# Reshaping a nanobody against a fungal SnoaL-like protein

The target was a SnoaL-like domain-containing protein from Exidia glandulosa HHB12029.

Target sequence (possibly a single domain): MATAIQAALQVFIDAYARGDITPLCTLFAPEFEIELLPKSMNVVPRNKEEYLSWIRGVLSTFRDGQLEVVELIEAPDSRKGTVHTRSYDTALANGTPHMEYIWIITFDETLNKIVHVKEFFDSGLHVRLREQGLVVQD

Starting nanobody, numbered sequentially: QVQLQESGGGLVQAGGSLRLSCVASGRGFAFLVIVWFRQAPGKERKFVAAIEGWVEYYAESVKGRFTISRDNAKNTVHLQMNSLKPEDTAVYYCHSFYPNGDEQYWGKGTQVTVSS

Computed backbone of the complex, before any changes:
């Protein structure tokens, strides 16, 4: 039997493959929030409507999108799971860019809705801007 | 291969606003980093703002006045420029690259002129 987080991940996988966010709209609680990390990047949290609008836009640019689940660590007593994912478009051959994430997902009491996501993302821009001298080095 | 086209430049009085657009052709727009630079006559090209995924970067001289945003459905990045000053007068260039790629892409630039 699939766990709540395994079922949620399948919805995301299907969304990337088909470019369809409709099941994601029902997966998120009305008070859903995504926190974007690391905090040093100073990205403000996004609400449900902002996130869905973003993901719809991202998915519209894929032709053969994939979301790979690399590792899942479940904490059911806390209604949480931590997942390592990668997203890419297999129709973009050779040197295909990809994004890599750690997600910490929190469910509501019913385990039917996602109420919070922490997303650590891979930022190549910060490294390139530092190498080009456009941001202050630590 | 990515091609970039800027638009939205023009002449505006100090205190006014302009909205620049950079349209990218090609595949993989969602993975592009988009950077705005500007170059005033006789000066070095300077960083203005950038966007990578959700992450927005701004030069100190434009924080609070300029906003960069991305419309993935239209393969477009916008630079909303408010409270414009004569010091903002420059040719504004759109620049892009993939985070893990070697290729660098440049637009031709759009002129912004802020008069007193």
């Amino acid at each position: 039997m699939a766990t709540a987080i395994q079922a949620a991940l399948q919805v995301f996988i299907d969304a990337y493959a088909r470019g369809d966010i409709t099941p994601l709209c029902t997966l998120f609680a009305p008070e859903f929030e995504i926190e974007l990390l690391p905090k040093s990047m100073n990205v403000v949290p996004r609400n449900k409507e902002e996130y869905l609008s973003w993901i719809r836009g991202v998915l519209s640019t894929f032709r053969d999108g994939q979301l790979e689940v690399v590792e899942l660590i479940e904490a059911p007593d806390s209604r949480k799971g931590t997942v390592h994912t990668r997203s890419y478009d297999t129709a973009l051959a050779n040197g295909t860019p990809h994004m890599e994430y750690i997600w910490i997902i929190t469910f509501d009491e019913t385990l039917n809705k996602i109420v919070h996501v922490k997303e650590f993302f891979d930022s190549g821009l910060h490294v390139r801007l530092r190498e080009q001298g456009l941001v202050v080095q630590d | 291969q990515v091609q970039l086209q800027e638009s939205g430049g023009g002449l505006v009085q100090a205190g006014g606003s302009l909205r620049l657009s950079c349209v990218a052709s090609g595949r993989g727009f969602a993975f592009l980093v988009i950077v705005w630079f500007r170059q005033a006559p006789g000066k070095e090209r300077k960083f203005v703002a950038a966007i990578e995924g959700w992450v927005e970067y701004y030069a100190e001289s434009v924080k609070g006045r300029f906003t960069i945003s991305r419309d993935n459905a239209k393969n477009t990045v916008h630079l909303q420029m408010n409270s414009l000053k004569p010091e903002d007068t420059a040719v504004y260039y759109c620049h892009s690259f993939y985070p893990n790629g070697d290729e660098q892409y440049w637009g031709k630039g759009t002129q912004v002129t802020v008069s007193s």

Every structure and binding outcome here was computed, and none was measured.

## 1. Trp54Ser and Phe97Glu

In the Trp54Ser, Phe97Glu mutant, predicted binding was weaker than in the starting design, our template. The nanobody's Trp54, in CDR2, had rested against target Leu36, Arg46, Tyr51 and the target's own Trp54, while Phe97 in CDR3 lay against target Arg128. The mutant had no reliable pose. Losing aromatic surface was a plausible cause, though either mutation could have been responsible.

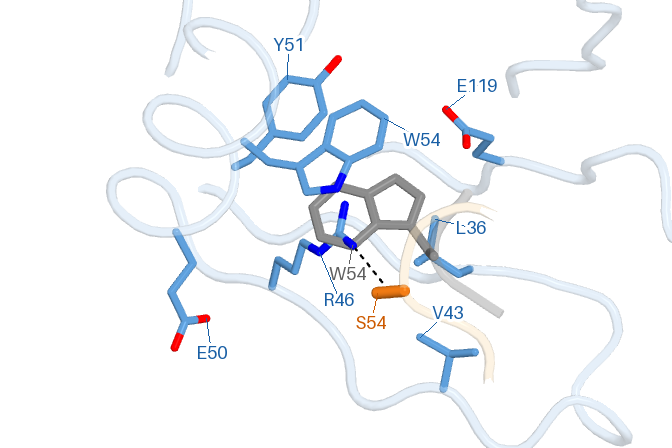
Trp54Ser, with the old side chain in gray, the new one in orange, and target residues including Leu36, Arg46, Tyr51 and Trp54 in blue. Each close-up shows one of several predicted models, with close polar atoms joined by dashes; the discussion ignores those that don't recur across predictions.

## 2. Tyr98Ser

For Tyr98Ser, the predicted affinity declined. The template's Tyr98, in CDR3, had leaned on target Pro97, and with serine the complex could not be modelled confidently. Aromatic rings pair well with proline, so serine may have been too small to support this contact or the loop's shape.

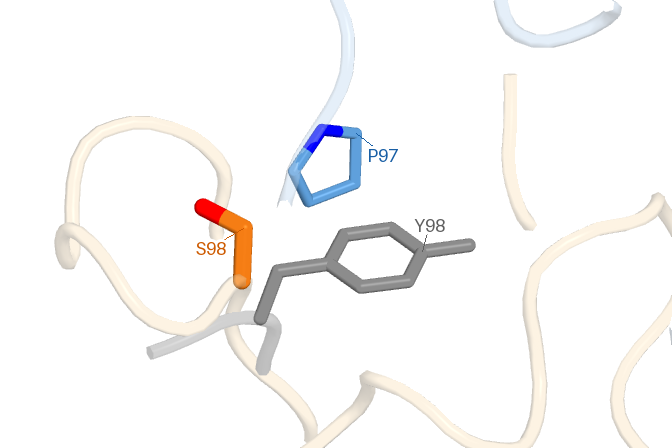
Tyr98Ser beside target Pro97.

## 3. Phe97Trp and Asn100Ser

When Phe97Trp and Asn100Ser were applied to CDR3, predicted binding stayed about the same. Tryptophan kept the contact with target Arg128 and also reached Leu125. Asn100 had sat against target Pro97, whereas serine only grazed that loop. A gain and a loss may have cancelled, or neither mattered much. The template was kept.

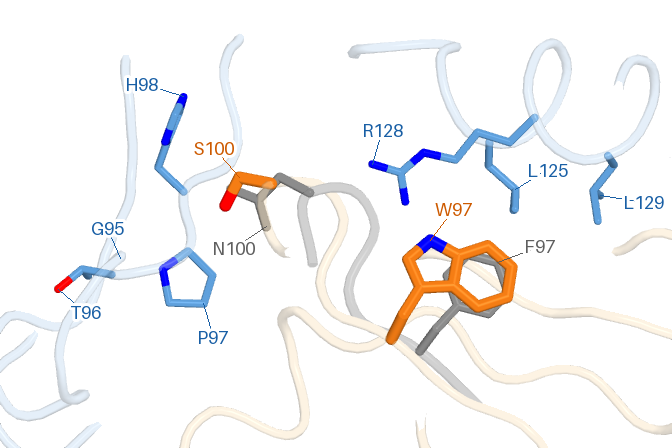
Asn100Ser and Phe97Trp near target Pro97, Leu125 and Arg128.

## 4. Arg27Met, Gly28His, Trp54Thr and Asn100Arg

Arg27Met, Gly28His, Trp54Thr and Asn100Arg together were a probable impairment. In the template's CDR1, Arg27 had touched target Arg63 despite their shared charge, and Gly28 had brushed Leu92. Removing that repulsion might have helped, but the mutant also gave up the Trp54 ring and put a long, charged residue where Asn100 had met target Pro97. No dependable pose emerged to separate these effects.

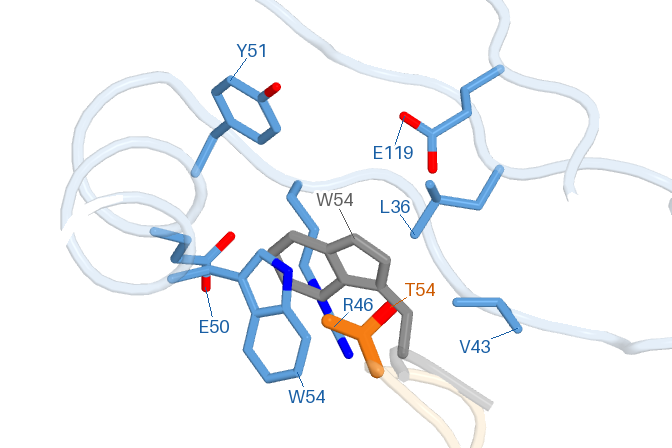
Trp54Thr laid onto the template's pose, among target Leu36, Arg46, Tyr51 and Trp54.

## 5. Ala50Leu

In the Ala50Leu mutant, modelled binding was about as strong as in the template. This CDR2 alanine had scarcely reached target Leu125, while leucine settled against Leu129. The nanobody's Phe31, Val55 and Pro99 gained contacts, but its Tyr57 lost touch with target Leu125. The larger side chain seemed to rearrange the packing without improving it, and was not kept.

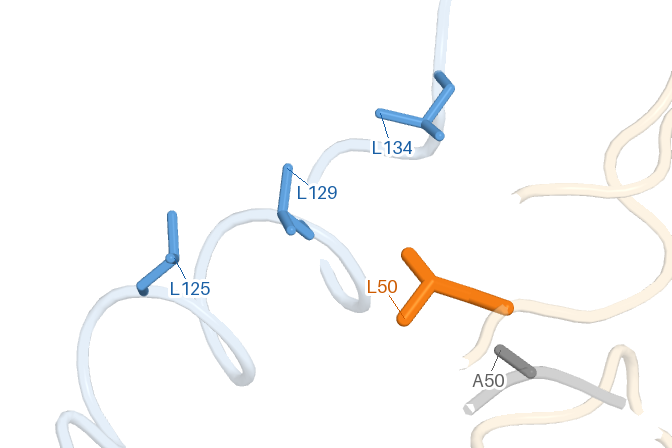
Ala50Leu near target Leu125, Leu129 and Leu134.

## 6. Ala30Thr, Glu52Arg, Trp54Tyr and Tyr57Arg

For the Ala30Thr, Glu52Arg, Trp54Tyr and Tyr57Arg mutant, the expected affinity fell, and its placement was uncertain. In CDR2, Glu52 had hydrogen-bonded to target Ser123 and the backbone of Gly124 and Leu125, and Tyr57 had also bonded to Ser123. Such a run of backbone often suits a carboxylate, which arginine cannot mimic. However, Trp54 also shrank, and Ala30 turned polar beside target Val58 and Thr61, so the blame could not be assigned.

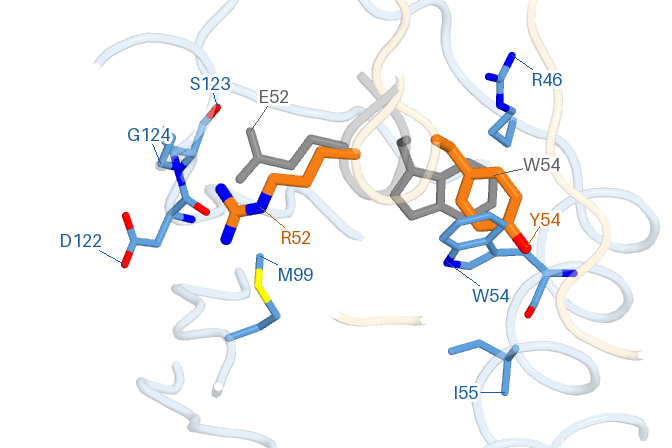
Trp54Tyr and Glu52Arg laid onto the template's pose, near target Arg46, Trp54, Ser123 and Gly124.

## 7. Phe29Val and Glu52Asp

When Phe29Val and Glu52Asp were introduced, the predicted hold on the target weakened, leaving no trustworthy pose. Aspartate kept the charge of Glu52 but was one carbon shorter, perhaps too short to reach target Ser123 through Leu125. Phe29 had only skimmed target Thr61, although it may have supported CDR1 from within.

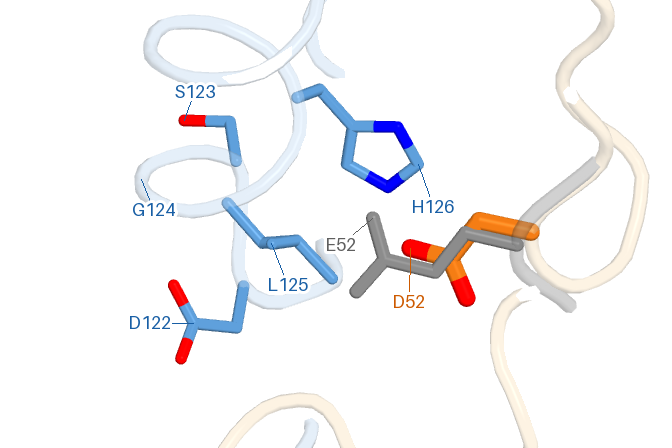
Glu52Asp beside target Ser123, Gly124 and Leu125.

## 8. Ile51Arg and Asn100Trp

Ile51Arg with Asn100Trp was a likely setback for binding, and the model found no convincing arrangement. Ile51 in CDR2 had made no consistent target contact, but this position usually faces a nanobody's core, where a charge is costly. Tryptophan might also have crowded target Pro97, which Asn100 had touched.

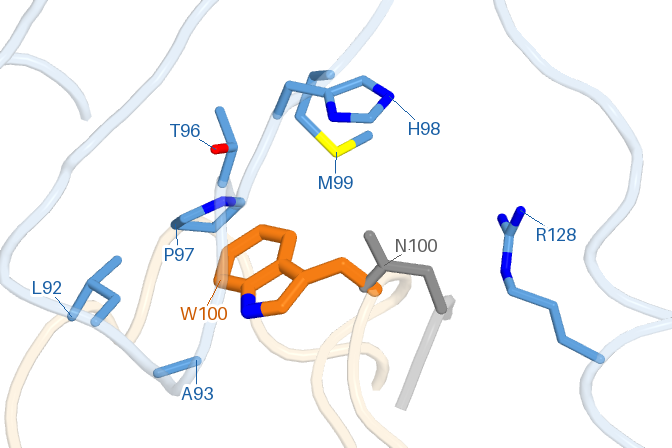
Asn100Trp near target Thr96, Pro97 and His98.

## 9. Gly28Tyr, Ala30Ile, Gly53Arg and Gln104Glu

In the Gly28Tyr, Ala30Ile, Gly53Arg and Gln104Glu mutant, predicted binding was stronger than in the template. In CDR1, where glycine had merely brushed target Leu92, Tyr28 lay against Thr61, Leu92 and Pro97 and hydrogen-bonded to Asp89. Ile30 kept alanine's contacts with target Val58 and Thr61 and added Trp54 and Gly57.

The other two positions had contributed little contact before. Now Arg53 in CDR2 packed against target Trp54 and Phe121 and formed a salt bridge with Glu119, while Glu104 in CDR3 formed one with target Arg128. The pose shifted, and a few contacts were traded elsewhere. Filling space and pairing charges probably helped, but no single mutation could be credited. All four entered the template.

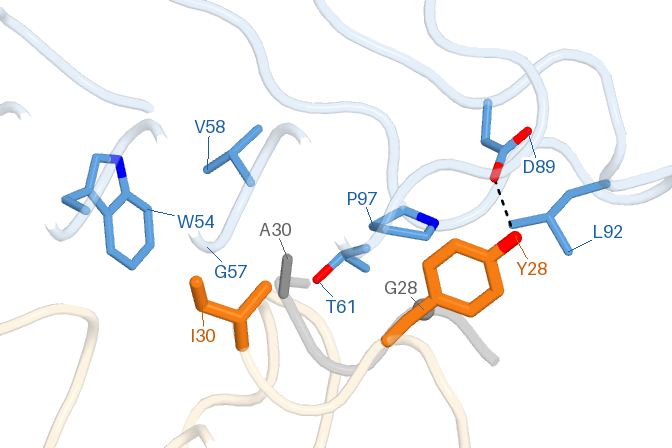
Gly28Tyr and Ala30Ile with target Trp54, Val58, Thr61, Asp89, Leu92 and Pro97.

## 10. Phe31Asn and Phe97Arg

For Phe31Asn with Phe97Arg, the computed affinity dropped sharply, and no credible pose remained. Phe31 in CDR1 had nestled among target Val58, Phe62, Pro97 and Met99, a greasy patch poorly suited to asparagine. Phe97 had covered target Gly124, Leu125 and Arg128, where arginine would face a like charge. Either change could have done the damage.

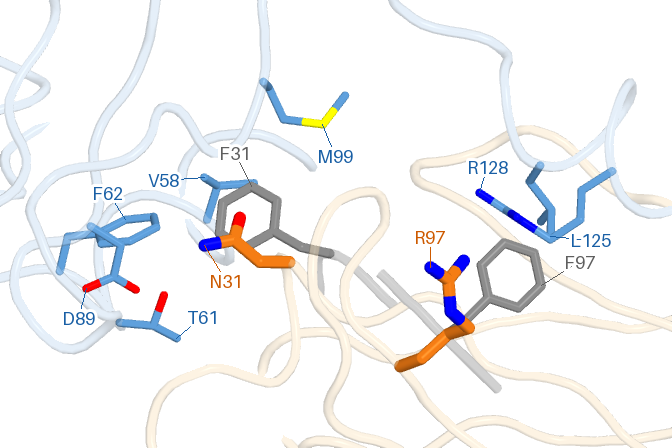
Phe31Asn and Phe97Arg near target Val58, Phe62, Met99, Leu125 and Arg128.

## 11. Val35Ile

When Val35Ile was applied, predicted binding strengthened. At this position at the end of CDR1, valine had hardly reached target Leu125, and isoleucine's extra carbon appeared to close the gap. The nanobody's Val33 also gained contact with target Gly124, and its His95 hydrogen-bonded to Arg128, while Ile30 and Glu52 each lost a packing contact. Ile35 joined the template.

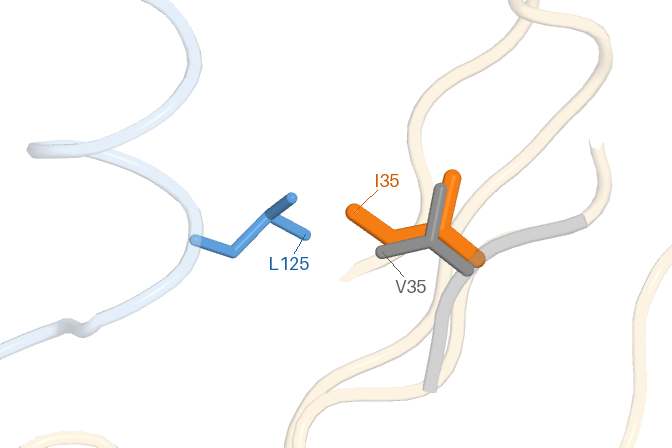
Val35Ile beside target Leu125.

## 12. Arg53Trp, Trp54Glu, Pro99Arg and Glu104Asp

Arg53Trp, Trp54Glu, Pro99Arg and Glu104Asp amounted to a severe predicted impairment, with no well-defined complex. The set removed Arg53's salt bridge to target Glu119 and put a charge in the largely hydrophobic site around target Leu36, Tyr51 and Trp54. It also replaced the CDR3 proline touching target Gly124 and shortened the acid paired with Arg128. Several of these changes could have contributed.

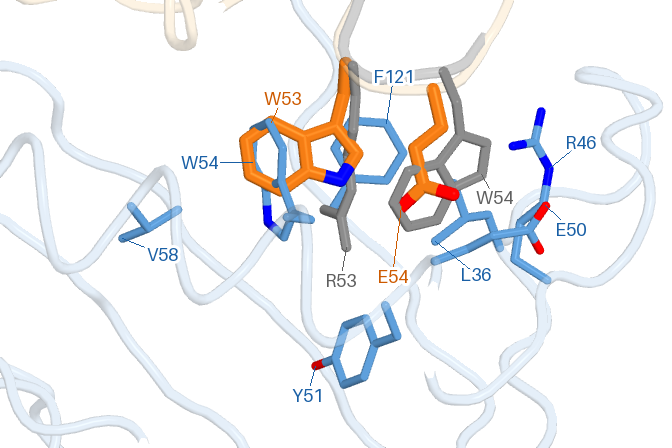
Trp54Glu and Arg53Trp laid onto the template's pose, near target Leu36, Tyr51, Trp54 and Phe121.

## 13. Glu56Ile and Tyr98Phe

In the Glu56Ile, Tyr98Phe mutant, the modelled bond with the target was stronger. Tyr98 no longer had a stable contact in the template, whereas phenylalanine rested on target Thr96 and Pro97. Position 56 in CDR2 had no lasting contact with either side chain. The framework's Phe37 and Trp106 reached target Val136 and the nanobody's Trp54 reached Val43, although His95 lost its hydrogen bond. A ring without the hydroxyl may have seated better, but an indirect effect of Ile56 remained possible. Both mutations were carried forward.

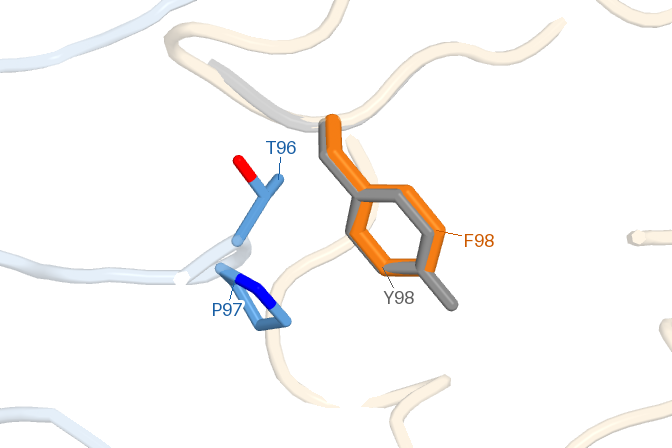
Tyr98Phe beside target Thr96 and Pro97.

## 14. Ile35Gly and Glu52Gln

For Ile35Gly with Glu52Gln, the predicted affinity declined. Glycine gave up isoleucine's now light touch on target Leu125 and Leu134. Glutamine still lay against target Ser123, but exchanged glutamate's hydrogen bonds to Ser123, Gly124 and Leu125 for one to the Asp122 backbone. The nanobody's Val33 and Pro99 also left target Gly124, and the Glu104 salt bridge disappeared. A neutral amide seemed a poor substitute for the carboxylate, though the glycine could also have loosened this region.

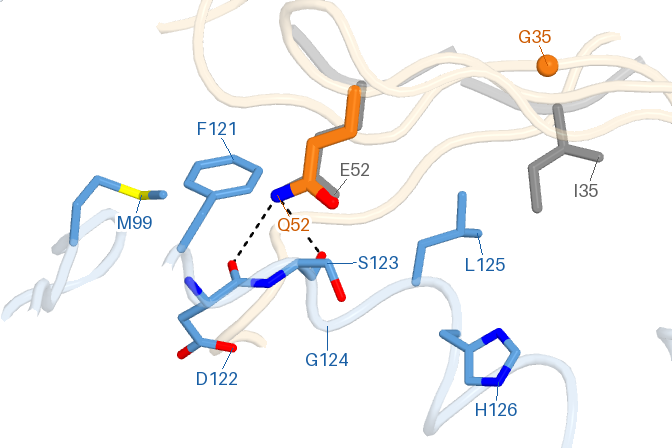
Glu52Gln and Ile35Gly near target Asp122, Ser123, Gly124 and Leu125.

## 15. Arg27Tyr and Tyr28Ile

When Arg27Tyr and Tyr28Ile were combined, binding was predicted to weaken. Despite nearby target Arg63, Arg27 had been hydrogen-bonding to the backbone of Ser60 and Thr61, while tyrosine found no regular partner. Ile28 still touched target Thr61, Leu92 and Pro97 but lost the hydrogen bond to Asp89. The nanobody's Asn100 also let go of target His98. Hydrophobic contact alone apparently could not replace these polar links.

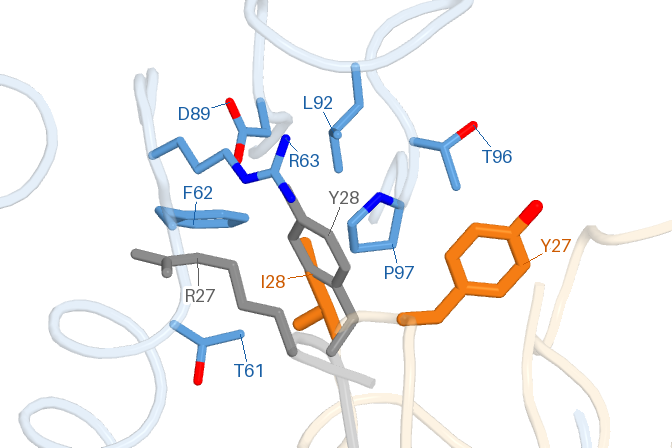
Tyr28Ile and Arg27Tyr near target Thr61, Arg63, Asp89, Leu92 and Pro97.

## 16. Ile30Thr

Ile30Thr was a probable impairment. Like isoleucine, threonine touched target Trp54 and Gly57. It also met Val58 and hydrogen-bonded to Thr61, which isoleucine had packed against, while the nanobody's Tyr28 lost its packing on target Asp89. The contacts did not clearly explain the decline, but the new hydrogen bond may not have repaid the loss of hydrophobic bulk.

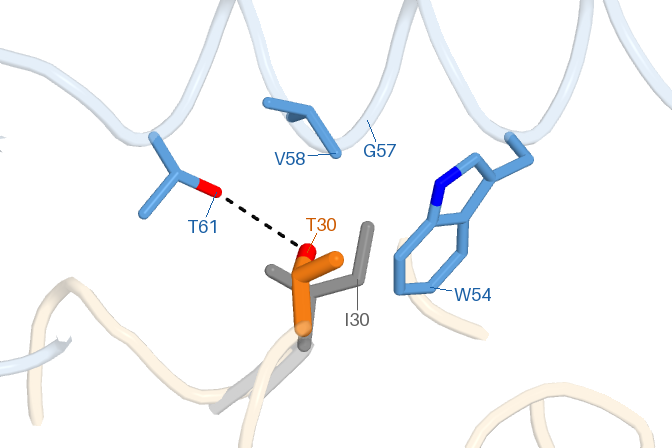
Ile30Thr with target Trp54, Gly57, Val58 and Thr61.

## What this target wants from a binder

The best design was mutant 13, carrying Gly28Tyr, Ala30Ile, Val35Ile, Gly53Arg, Glu56Ile, Tyr98Phe and Gln104Glu. It was predicted to bind far better than the starting nanobody, with a confidently modelled interface.

Final sequence: QVQLQESGGGLVQAGGSLRLSCVASGRYFIFLVIIWFRQAPGKERKFVAAIERWVIYYAESVKGRFTISRDNAKNTVHLQMNSLKPEDTAVYYCHSFFPNGDEEYWGKGTQVTVSS

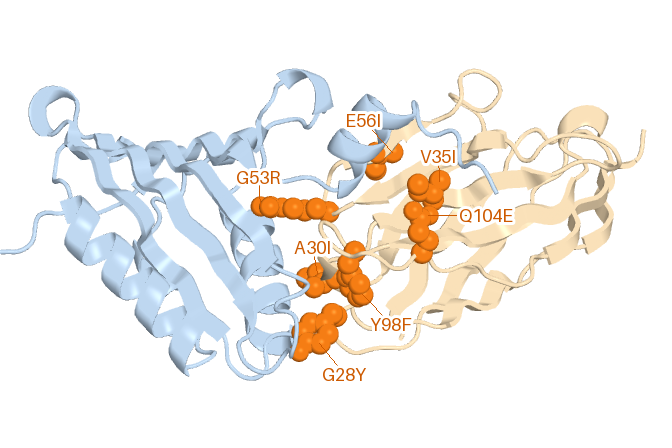
The final complex, with the target in pale blue, the nanobody in pale orange and the side chains that differ from the start as orange spheres.

The predictions favored large hydrophobic side chains across the binding face. The nanobody's Trp54 filled the site around target Leu36, Tyr51 and Trp54, and its Phe31 covered target Val58, Phe62 and Met99. Position 97 accepted either phenylalanine or tryptophan against target Arg128, and Phe98 suited target Pro97. Single mutations supported isoleucine over threonine at 30 and over valine at 35.

Around that core, the models favored precisely placed polar groups: Glu52 against target Ser123 through Leu125, Tyr28 bonded to target Asp89, and Arg27 reaching the backbone of target Ser60 and Thr61. The nanobody's Arg53 and Glu104 paired with target Glu119 and Arg128, respectively.

The predictions argued against swapping the aromatic anchors for small or charged residues, and against changing the length or charge of Glu52. Most of that evidence came from combined mutations, so it was less certain for any one position. Extra contacts alone were no guarantee of better predicted binding, as Ala50Leu showed.